Student: A helical glutamate of the plasmid stabilization system protein ParE, from Rhodospirillales, sits against a loop of this nanobody.

The target is: MPPRYRLTDAAAADVERVLRHTAATFGPAQRDRYAALLERAAEALADNPRRPGALARPDLPGGLFSFRLDRVAGRRGAAAHVLYYRVLKTDEATVLIVRVLHEHMEPGLHVSGLMAEDAD

The starting nanobody is: QLQLVESGGGLVQAGGSLRLSCTASGFSFAMGWFRQGPGKEREFVASINLRGTSTYYADSVKGRFTISRDNAKNTLYLQMNSLKSEDTAVYYCAANLGYPVLTLETASYWGKGTRVTVSS

Co-folded model of the target and the binder:
Amino acid sequence: MPPRYRLTDAAAADVERVLRHTAATFGPAQRDRYAALLERAAEALADNPRRPGALARPDLPGGLFSFRLDRVAGRRGAAAHVLYYRVLKTDEATVLIVRVLHEHMEPGLHVSGLMAEDAD
Amino acid sequence: QLQLVESGGGLVQAGGSLRLSCTASGFSFAMGWFRQGPGKEREFVASINLRGTSTYYADSVKGRFTISRDNAKNTLYLQMNSLKSEDTAVYYCAANLGYPVLTLETASYWGKGTRVTVSS
């Protein structure tokens, strides 16, 4: 059962925080929709890591790409988060999602320590 | 922080059916079931992703067991049909946030288990 993507511990914590905030602010139905949206985005990146909307981020350490969550939503602007990830060529995953950050956050401040976790 | 509580275990005759439930305190991408028979190592039974679009089964249960989840209730199910004495075990609910599929190595949260005994 090969996983096609995985989240780092940091990315998993990001998702927990996003979903908790979504439930508190917009209620459990919106949390559920947002969780499904995150899963769809992760699967889409695993299917095609360089799909339309995926941006190489040479301005960030570690060979990262970014992908806006609203690219898999049915409406432009329907989601405010960005997935940051690496493309892997391992038996266990194709894509490593390293952070899930709000679009207004500075990603350089949040990804700089993650190169040590990416052991090829 | 994610808490998992199993229920529905019991004594059942061979050929019978039983449905296990697991209530979670929050969301997880992948959830699944493991079991540990008398004198045996804990082993994988079944896994399901958040949306229910991907399911995986151990060969020993394929065609007899069905995993499902109801995200409105944060509840995972295992429908067990055509039970055999070899299915006697403590069944554990498991989850993690960072992988699309559960393995013994990727499971981060565990329930306390529910006992299933299949009599001849």

How do we judge changes to it?

Tutor: Every structure and outcome here is computed, and none is measured. Numbering is sequential along each chain, with no antibody scheme, and that glutamate is the target's Glu39. Each variant is compared with the best so far, the working design.

Student: Is F27N/N49H a neutral change as far as binding goes?

Tutor: No, it's predicted to be very detrimental. The binder's Phe27 rests on target Leu19, and its Asn49 hydrogen-bonds to target Glu39 and Glu43. With both replaced, no reliable complex emerges, and the blame can't be divided.

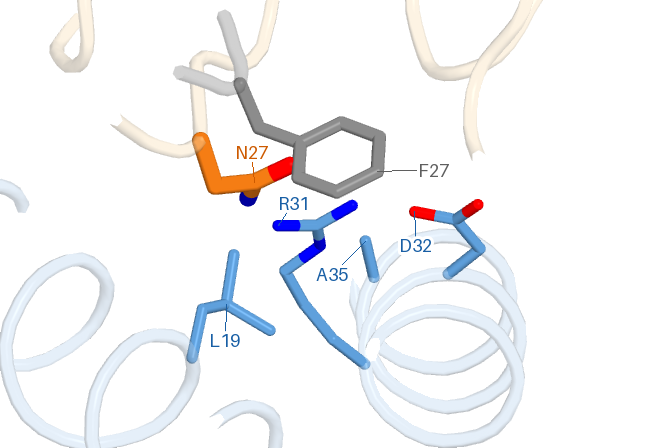
F27N near target Leu19, Arg31, Asp32 and Ala35, with the old side chain gray, the new one orange and the target's residues blue. Only one of the repeated predictions is pictured each time, with dashes for its possible hydrogen bonds; the discussion ignores those that don't recur across predictions.

Student: Would you label G98Y a gain, a loss or neutral?

Tutor: Neutral, by prediction, so it isn't kept. The binder's Gly98 makes a backbone hydrogen bond with Leu7 in a target strand. Tyrosine lies against target Ala12 instead, perhaps an even trade.

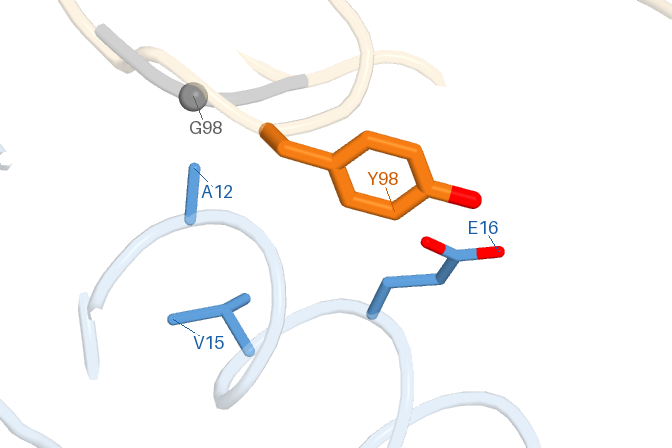
G98Y near target Ala12, Val15 and Glu16, with the old binder laid onto the new pose.

Student: Does F27Q/R51Q damage binding?

Tutor: It does; predicted binding suffers badly. The binder's Arg51 forms salt bridges with target Glu39 and Glu43. This variant removes that charge along with the ring at 27, and has no dependable pose. Either replacement could be responsible.

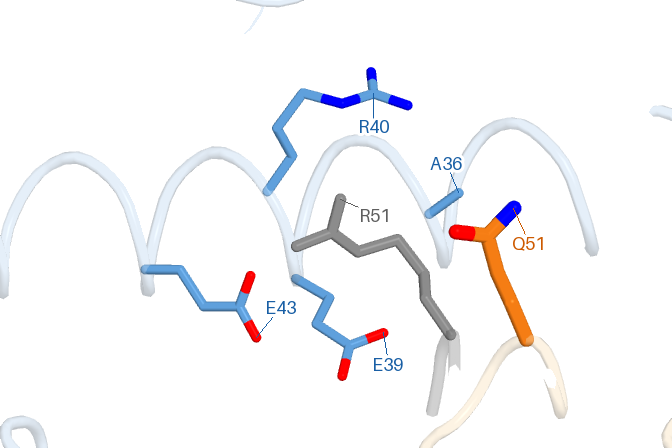
R51Q beside target Ala36, Glu39, Arg40 and Glu43.

Student: Is G98L neutral for binding?

Tutor: No, it's computed to be strongly detrimental. Glycine bonds to the backbone of target Leu7, whereas with leucine the binder can't be placed with confidence. Since tyrosine is tolerated, size alone doesn't explain this.

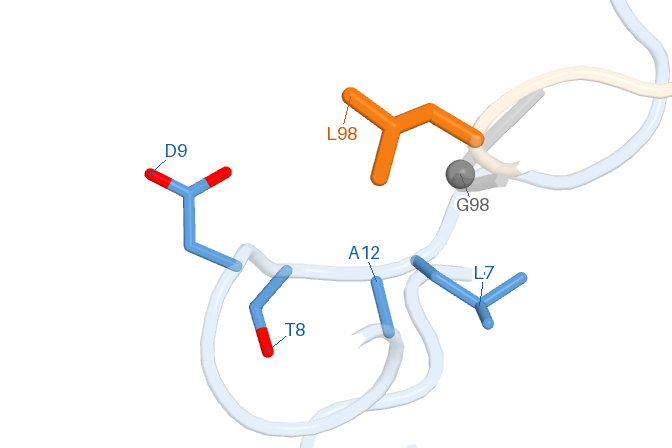
G98L near target Leu7, Thr8, Asp9 and Ala12.

Student: Label F27S as gain, loss or neutral.

Tutor: A large predicted loss, with no trustworthy pose. This time the binder's Phe27 changes alone. Small, polar serine probably can't replace the ring's hydrophobic contact with target Leu19, which also fits the variants carrying asparagine or glutamine there.

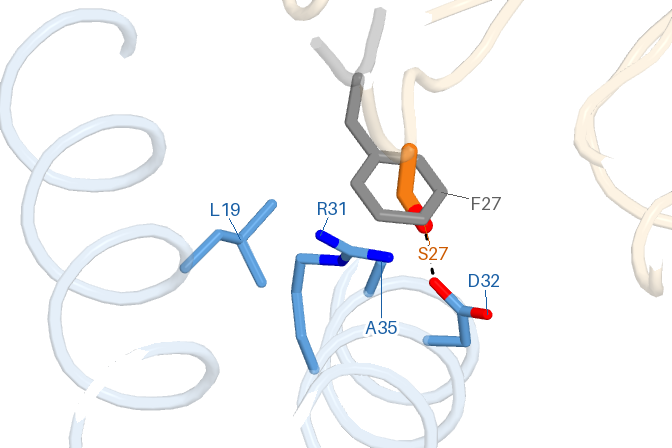
F27S near target Leu19, Arg31, Asp32 and Ala35.

Student: Assess whether L50F damages binding.

Tutor: It doesn't; modelled binding improves greatly, and this becomes the working design. The binder's Leu50 touches target Ala35 and Glu39. Phenylalanine keeps the backbone hydrogen bond to Glu39 and lies across Asp32, Ala35 and Ala36. Those short alanines plausibly leave a flat stretch of helix that suits a ring.

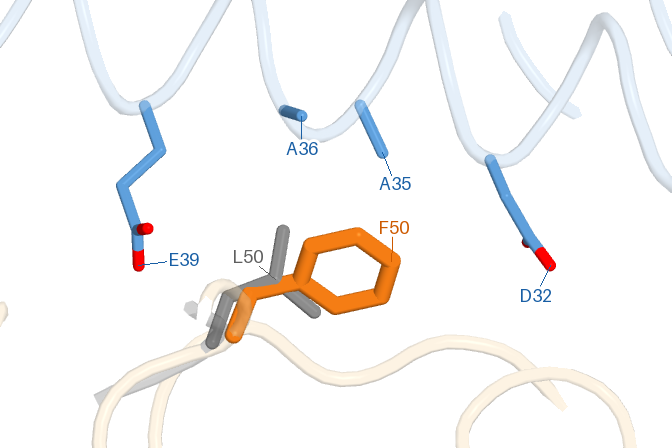
L50F beside target Asp32, Ala35, Ala36 and Glu39.

Student: With Phe50 in the binder, is G98L a neutral change?

Tutor: No, it's predicted to be detrimental. Leucine meets target Ala12 and Glu16, but the backbone bond to Leu7 disappears and the binder shifts. Its Tyr99 leaves target Arg6, and its Pro100 leaves target Pro3. The new helix contacts apparently don't repay those losses.

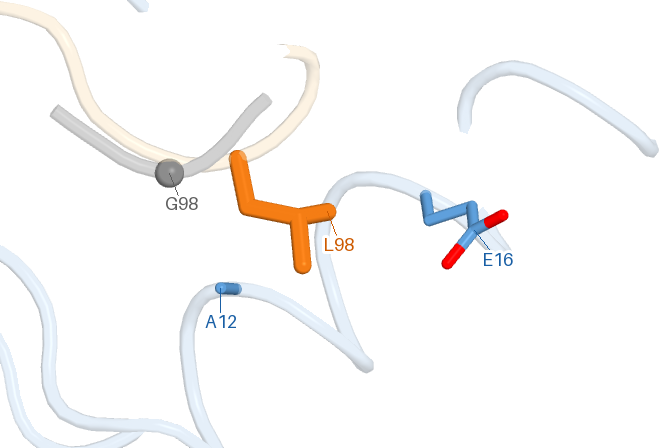
G98L near target Ala12 and Glu16, with the old binder superimposed on the new pose.

Student: Is R51V a gain, a loss or neutral?

Tutor: A large computed loss. Besides its salt bridges, the binder's Arg51 leans on target Ala36 and Arg40 and has a backbone hydrogen bond to Glu39. Valine yields no convincing complex. A branched, nonpolar side chain may sit poorly beside the glutamates.

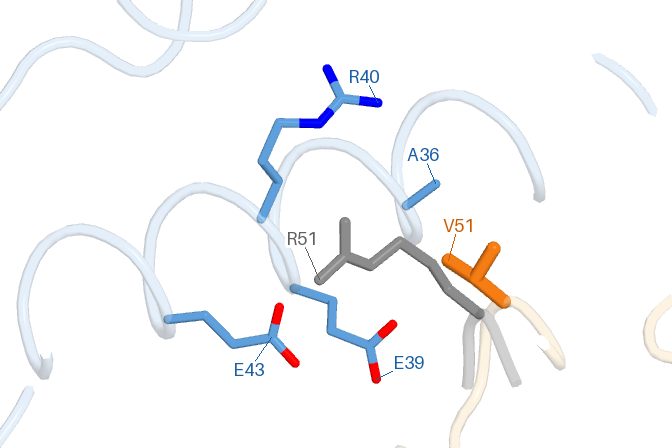
R51V beside target Ala36, Glu39, Arg40 and Glu43.

Student: Does L97W harm binding?

Tutor: It does; binding is expected to suffer. The binder's Leu97 touches target Ala12, while tryptophan reaches Glu16 and Leu19. Meanwhile binder Phe29 loses target Val15, and binder Gly98 loses its bond to Leu7. The bulky ring seems to disturb nearby contacts.

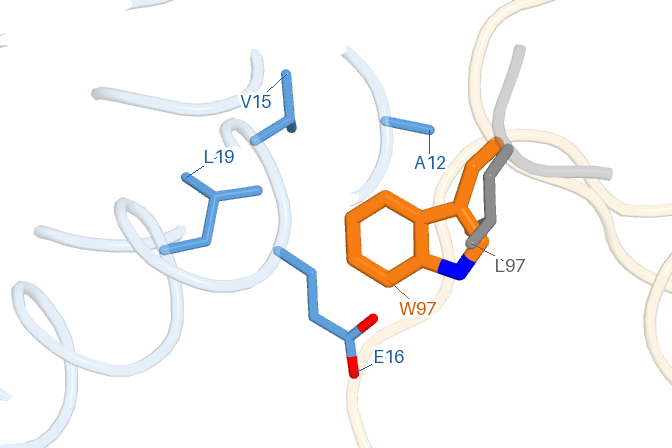
L97W near target Ala12, Val15, Glu16 and Leu19.

Student: Is Y99G neutral as far as binding goes?

Tutor: No, it's predicted to be beneficial, and it joins the working design. The binder's tyrosine lies against target Arg6, while glycine only grazes Tyr5. Elsewhere, binder Phe27 gains target Val15, binder Phe29 gains Leu38, and binder Tyr56 bonds to the backbone of Met1, although binder Asn49 loses its bond to Glu39. Removing the side chain may let the rest settle closer.

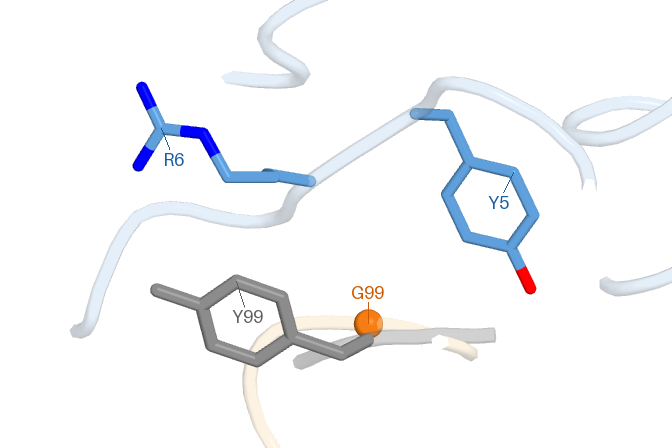
Y99G beside target Tyr5 and Arg6.

Student: How would you label F29L: gain, loss or neutral?

Tutor: A large loss in predicted binding. The binder's Phe29 nestles against target Leu7, Leu38 and Glu39, between strand and helix. Leucine makes no lasting contact. It is hydrophobic too, so the ring's reach and shape probably matter.

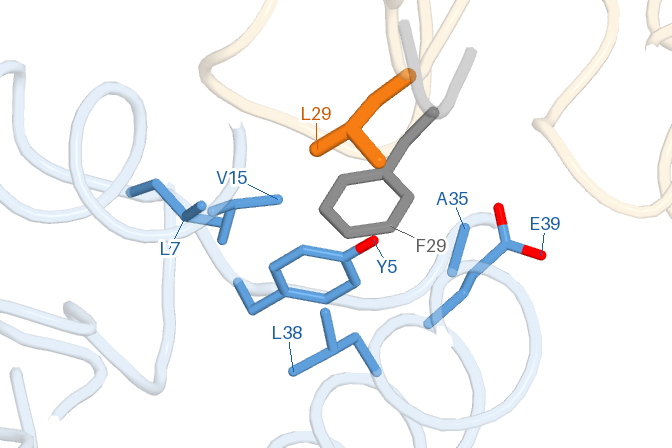
F29L among target Tyr5, Leu7, Val15, Ala35, Leu38 and Glu39.

Student: Assess whether A30V damages binding.

Tutor: It doesn't; computed binding is stable. Neither alanine nor valine at binder position 30 touches the target consistently, and the working design stays as it is.

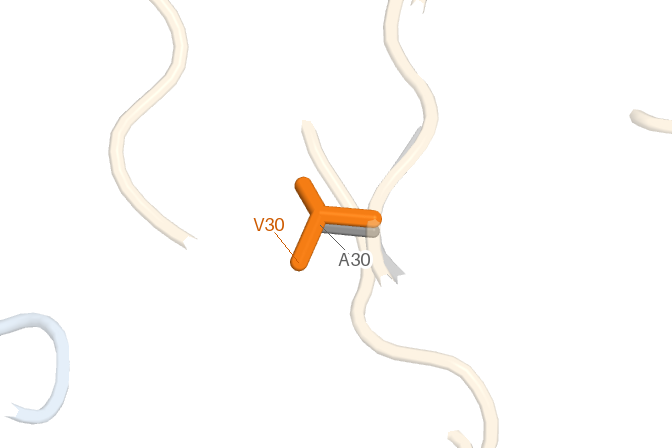
A30V, with no target residue close enough to draw.

Student: Is R51S a neutral change?

Tutor: Yes, it's predicted to be neutral, and the binder keeps Arg51. Serine gives up the salt bridges but retains the backbone bond to target Glu39 and adds a hydrogen bond of its own to it. It also removes a positive charge near target Arg40. Backbone pairing rearranges too: binder Leu97 takes over from Gly98 at target Leu7, and binder Gly99 bonds to Tyr5. These changes may offset the lost bridges, and valine's lack of a hydroxyl could partly explain its different fate in an earlier design.

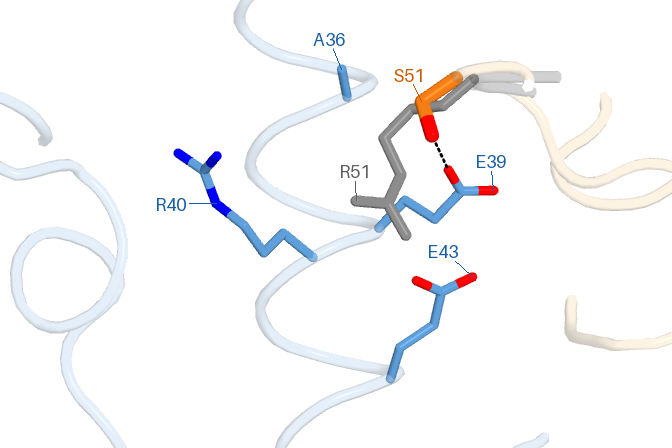
R51S beside target Ala36, Glu39, Arg40 and Glu43.

Student: Label A30V/S108D as gain, loss or neutral.

Tutor: A predicted gain, and both replacements enter the working design. The binder's Ser108 has no regular partner on the target, but aspartate forms a salt bridge with target Arg6. Binder Phe27 adds a backbone bond to Glu16, and binder Asn49 regains its bond to Glu39. The bond to target Leu7 passes from Gly98 to Leu97, while binder Tyr56 leaves Met1. Val30 still makes no steady contact and is neutral alone, so Asp108 is the likelier cause.

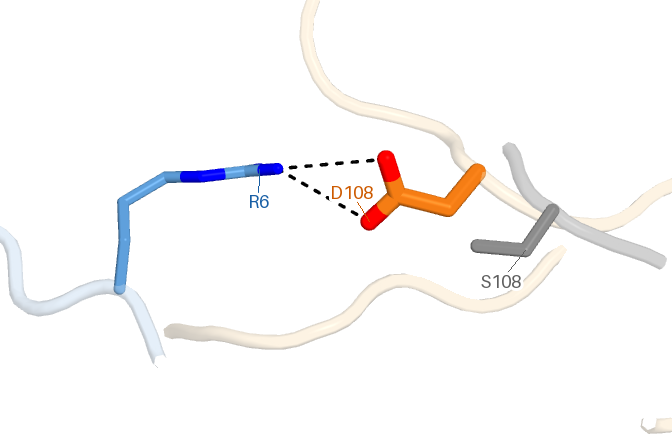
S108D beside target Arg6.

Student: Does P100H damage binding?

Tutor: It does; modelled binding suffers. The binder's Pro100 fits against target Pro2, Arg4, Tyr5 and Glu43. Histidine meets Arg6 instead, and binder Leu97 loses its backbone bond to Leu7. Proline's rigid ring may hold the loop in line with the strand.

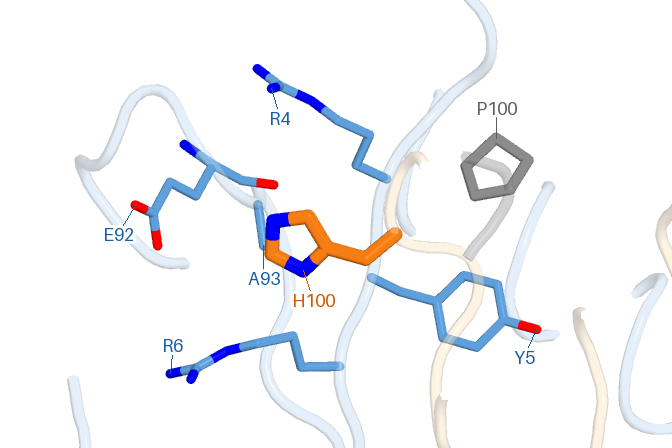
P100H near target Arg4, Tyr5, Arg6, Glu92 and Ala93, with the old binder laid onto the new pose.

Student: Is F50Y neutral for binding?

Tutor: Yes, neutral in the prediction, so the binder keeps Phe50. Tyrosine covers the same patch and adds hydrogen bonds to target Arg31 and Asp32. Such bonds may bring little because they replace bonds to water.

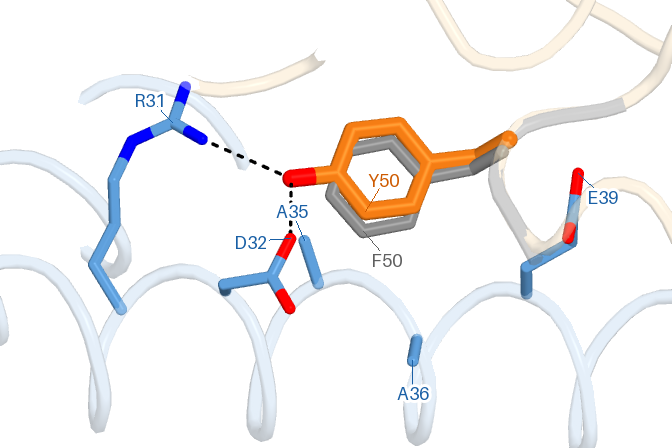
F50Y beside target Arg31, Asp32, Ala35, Ala36 and Glu39.

Student: Is F29M a gain, a loss or neutral?

Tutor: A large predicted loss. The binder's Phe29 now contacts target Tyr5, Leu7, Leu38 and Glu39, whereas methionine merely brushes Ala35 and Glu39. The pose moves, binder Phe27 loses Val15 and Glu16, and binder Leu97 loses Leu7. As with leucine, a nonaromatic side chain seems unable to anchor this spot.

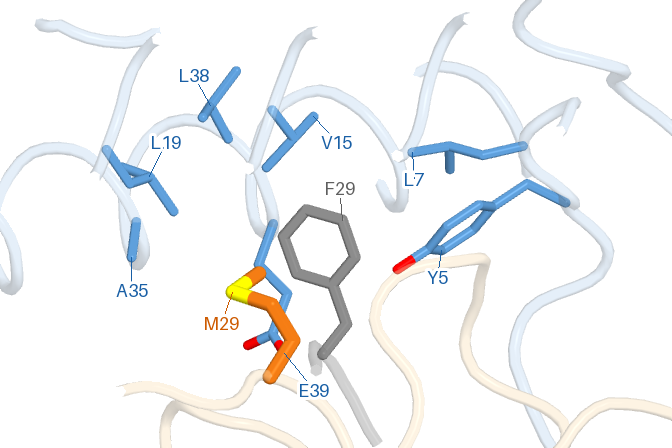
F29M among target Tyr5, Leu7, Val15, Leu19, Ala35, Leu38 and Glu39.

Student: Assess whether G99W damages binding.

Tutor: It does; predicted binding suffers severely. The binder's Gly99 pairs with the backbone of target Tyr5, while tryptophan lies against Arg6 and Glu92. Binder Gly98 regains its bond to Leu7, but binder Phe27 loses Val15 and Glu16, and binder Phe29 loses Leu7. Bulk here probably keeps those rings from seating fully, as the earlier tyrosine also suggests.

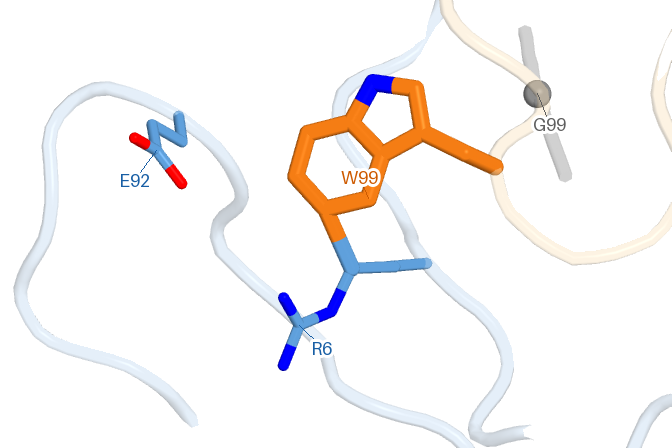
G99W near target Arg6 and Glu92, with the old binder superimposed on the new pose.

Student: Which design comes out best?

Tutor: The one carrying A30V/L50F/Y99G/S108D, which is predicted to bind far better than the start and has a confidently modelled interface.

Its sequence is: QLQLVESGGGLVQAGGSLRLSCTASGFSFVMGWFRQGPGKEREFVASINFRGTSTYYADSVKGRFTISRDNAKNTLYLQMNSLKSEDTAVYYCAANLGGPVLTLETADYWGKGTRVTVSS

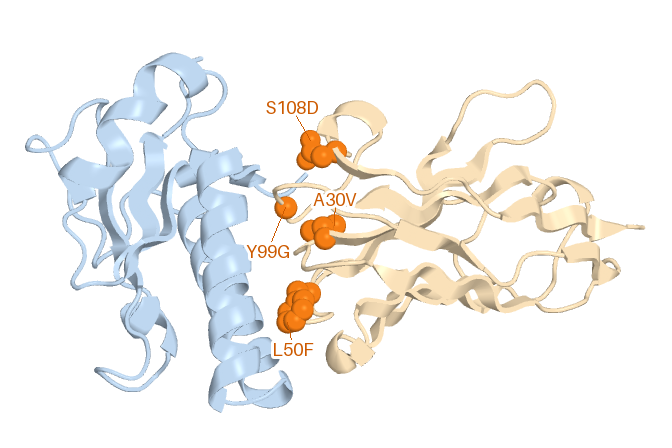
The whole final complex, with the target pale blue, the binder pale orange and the side chains that differ from the start as orange spheres.

Student: What does this target want from a binder?

Tutor: The predictions favor aromatic rings against its helices: binder Phe27 on Val15 and Leu19, Phe29 between Leu38 and the strand's Leu7, and phenylalanine or tyrosine at 50 over Ala35 and Ala36. Along the strand, they favor backbone pairing from binder Leu97 and Gly99, proline at 100, and probably aspartate at 108 facing target Arg6. Around target Glu39 they favor polar partners, with arginine or serine serving at binder position 51. The binder's Asn49 bonds there too, though it is never changed alone.

They weigh against polar replacements at binder position 27, leucine or methionine at 29, valine at 51, tryptophan at 97, leucine at 98, large rings at 99 and histidine at 100.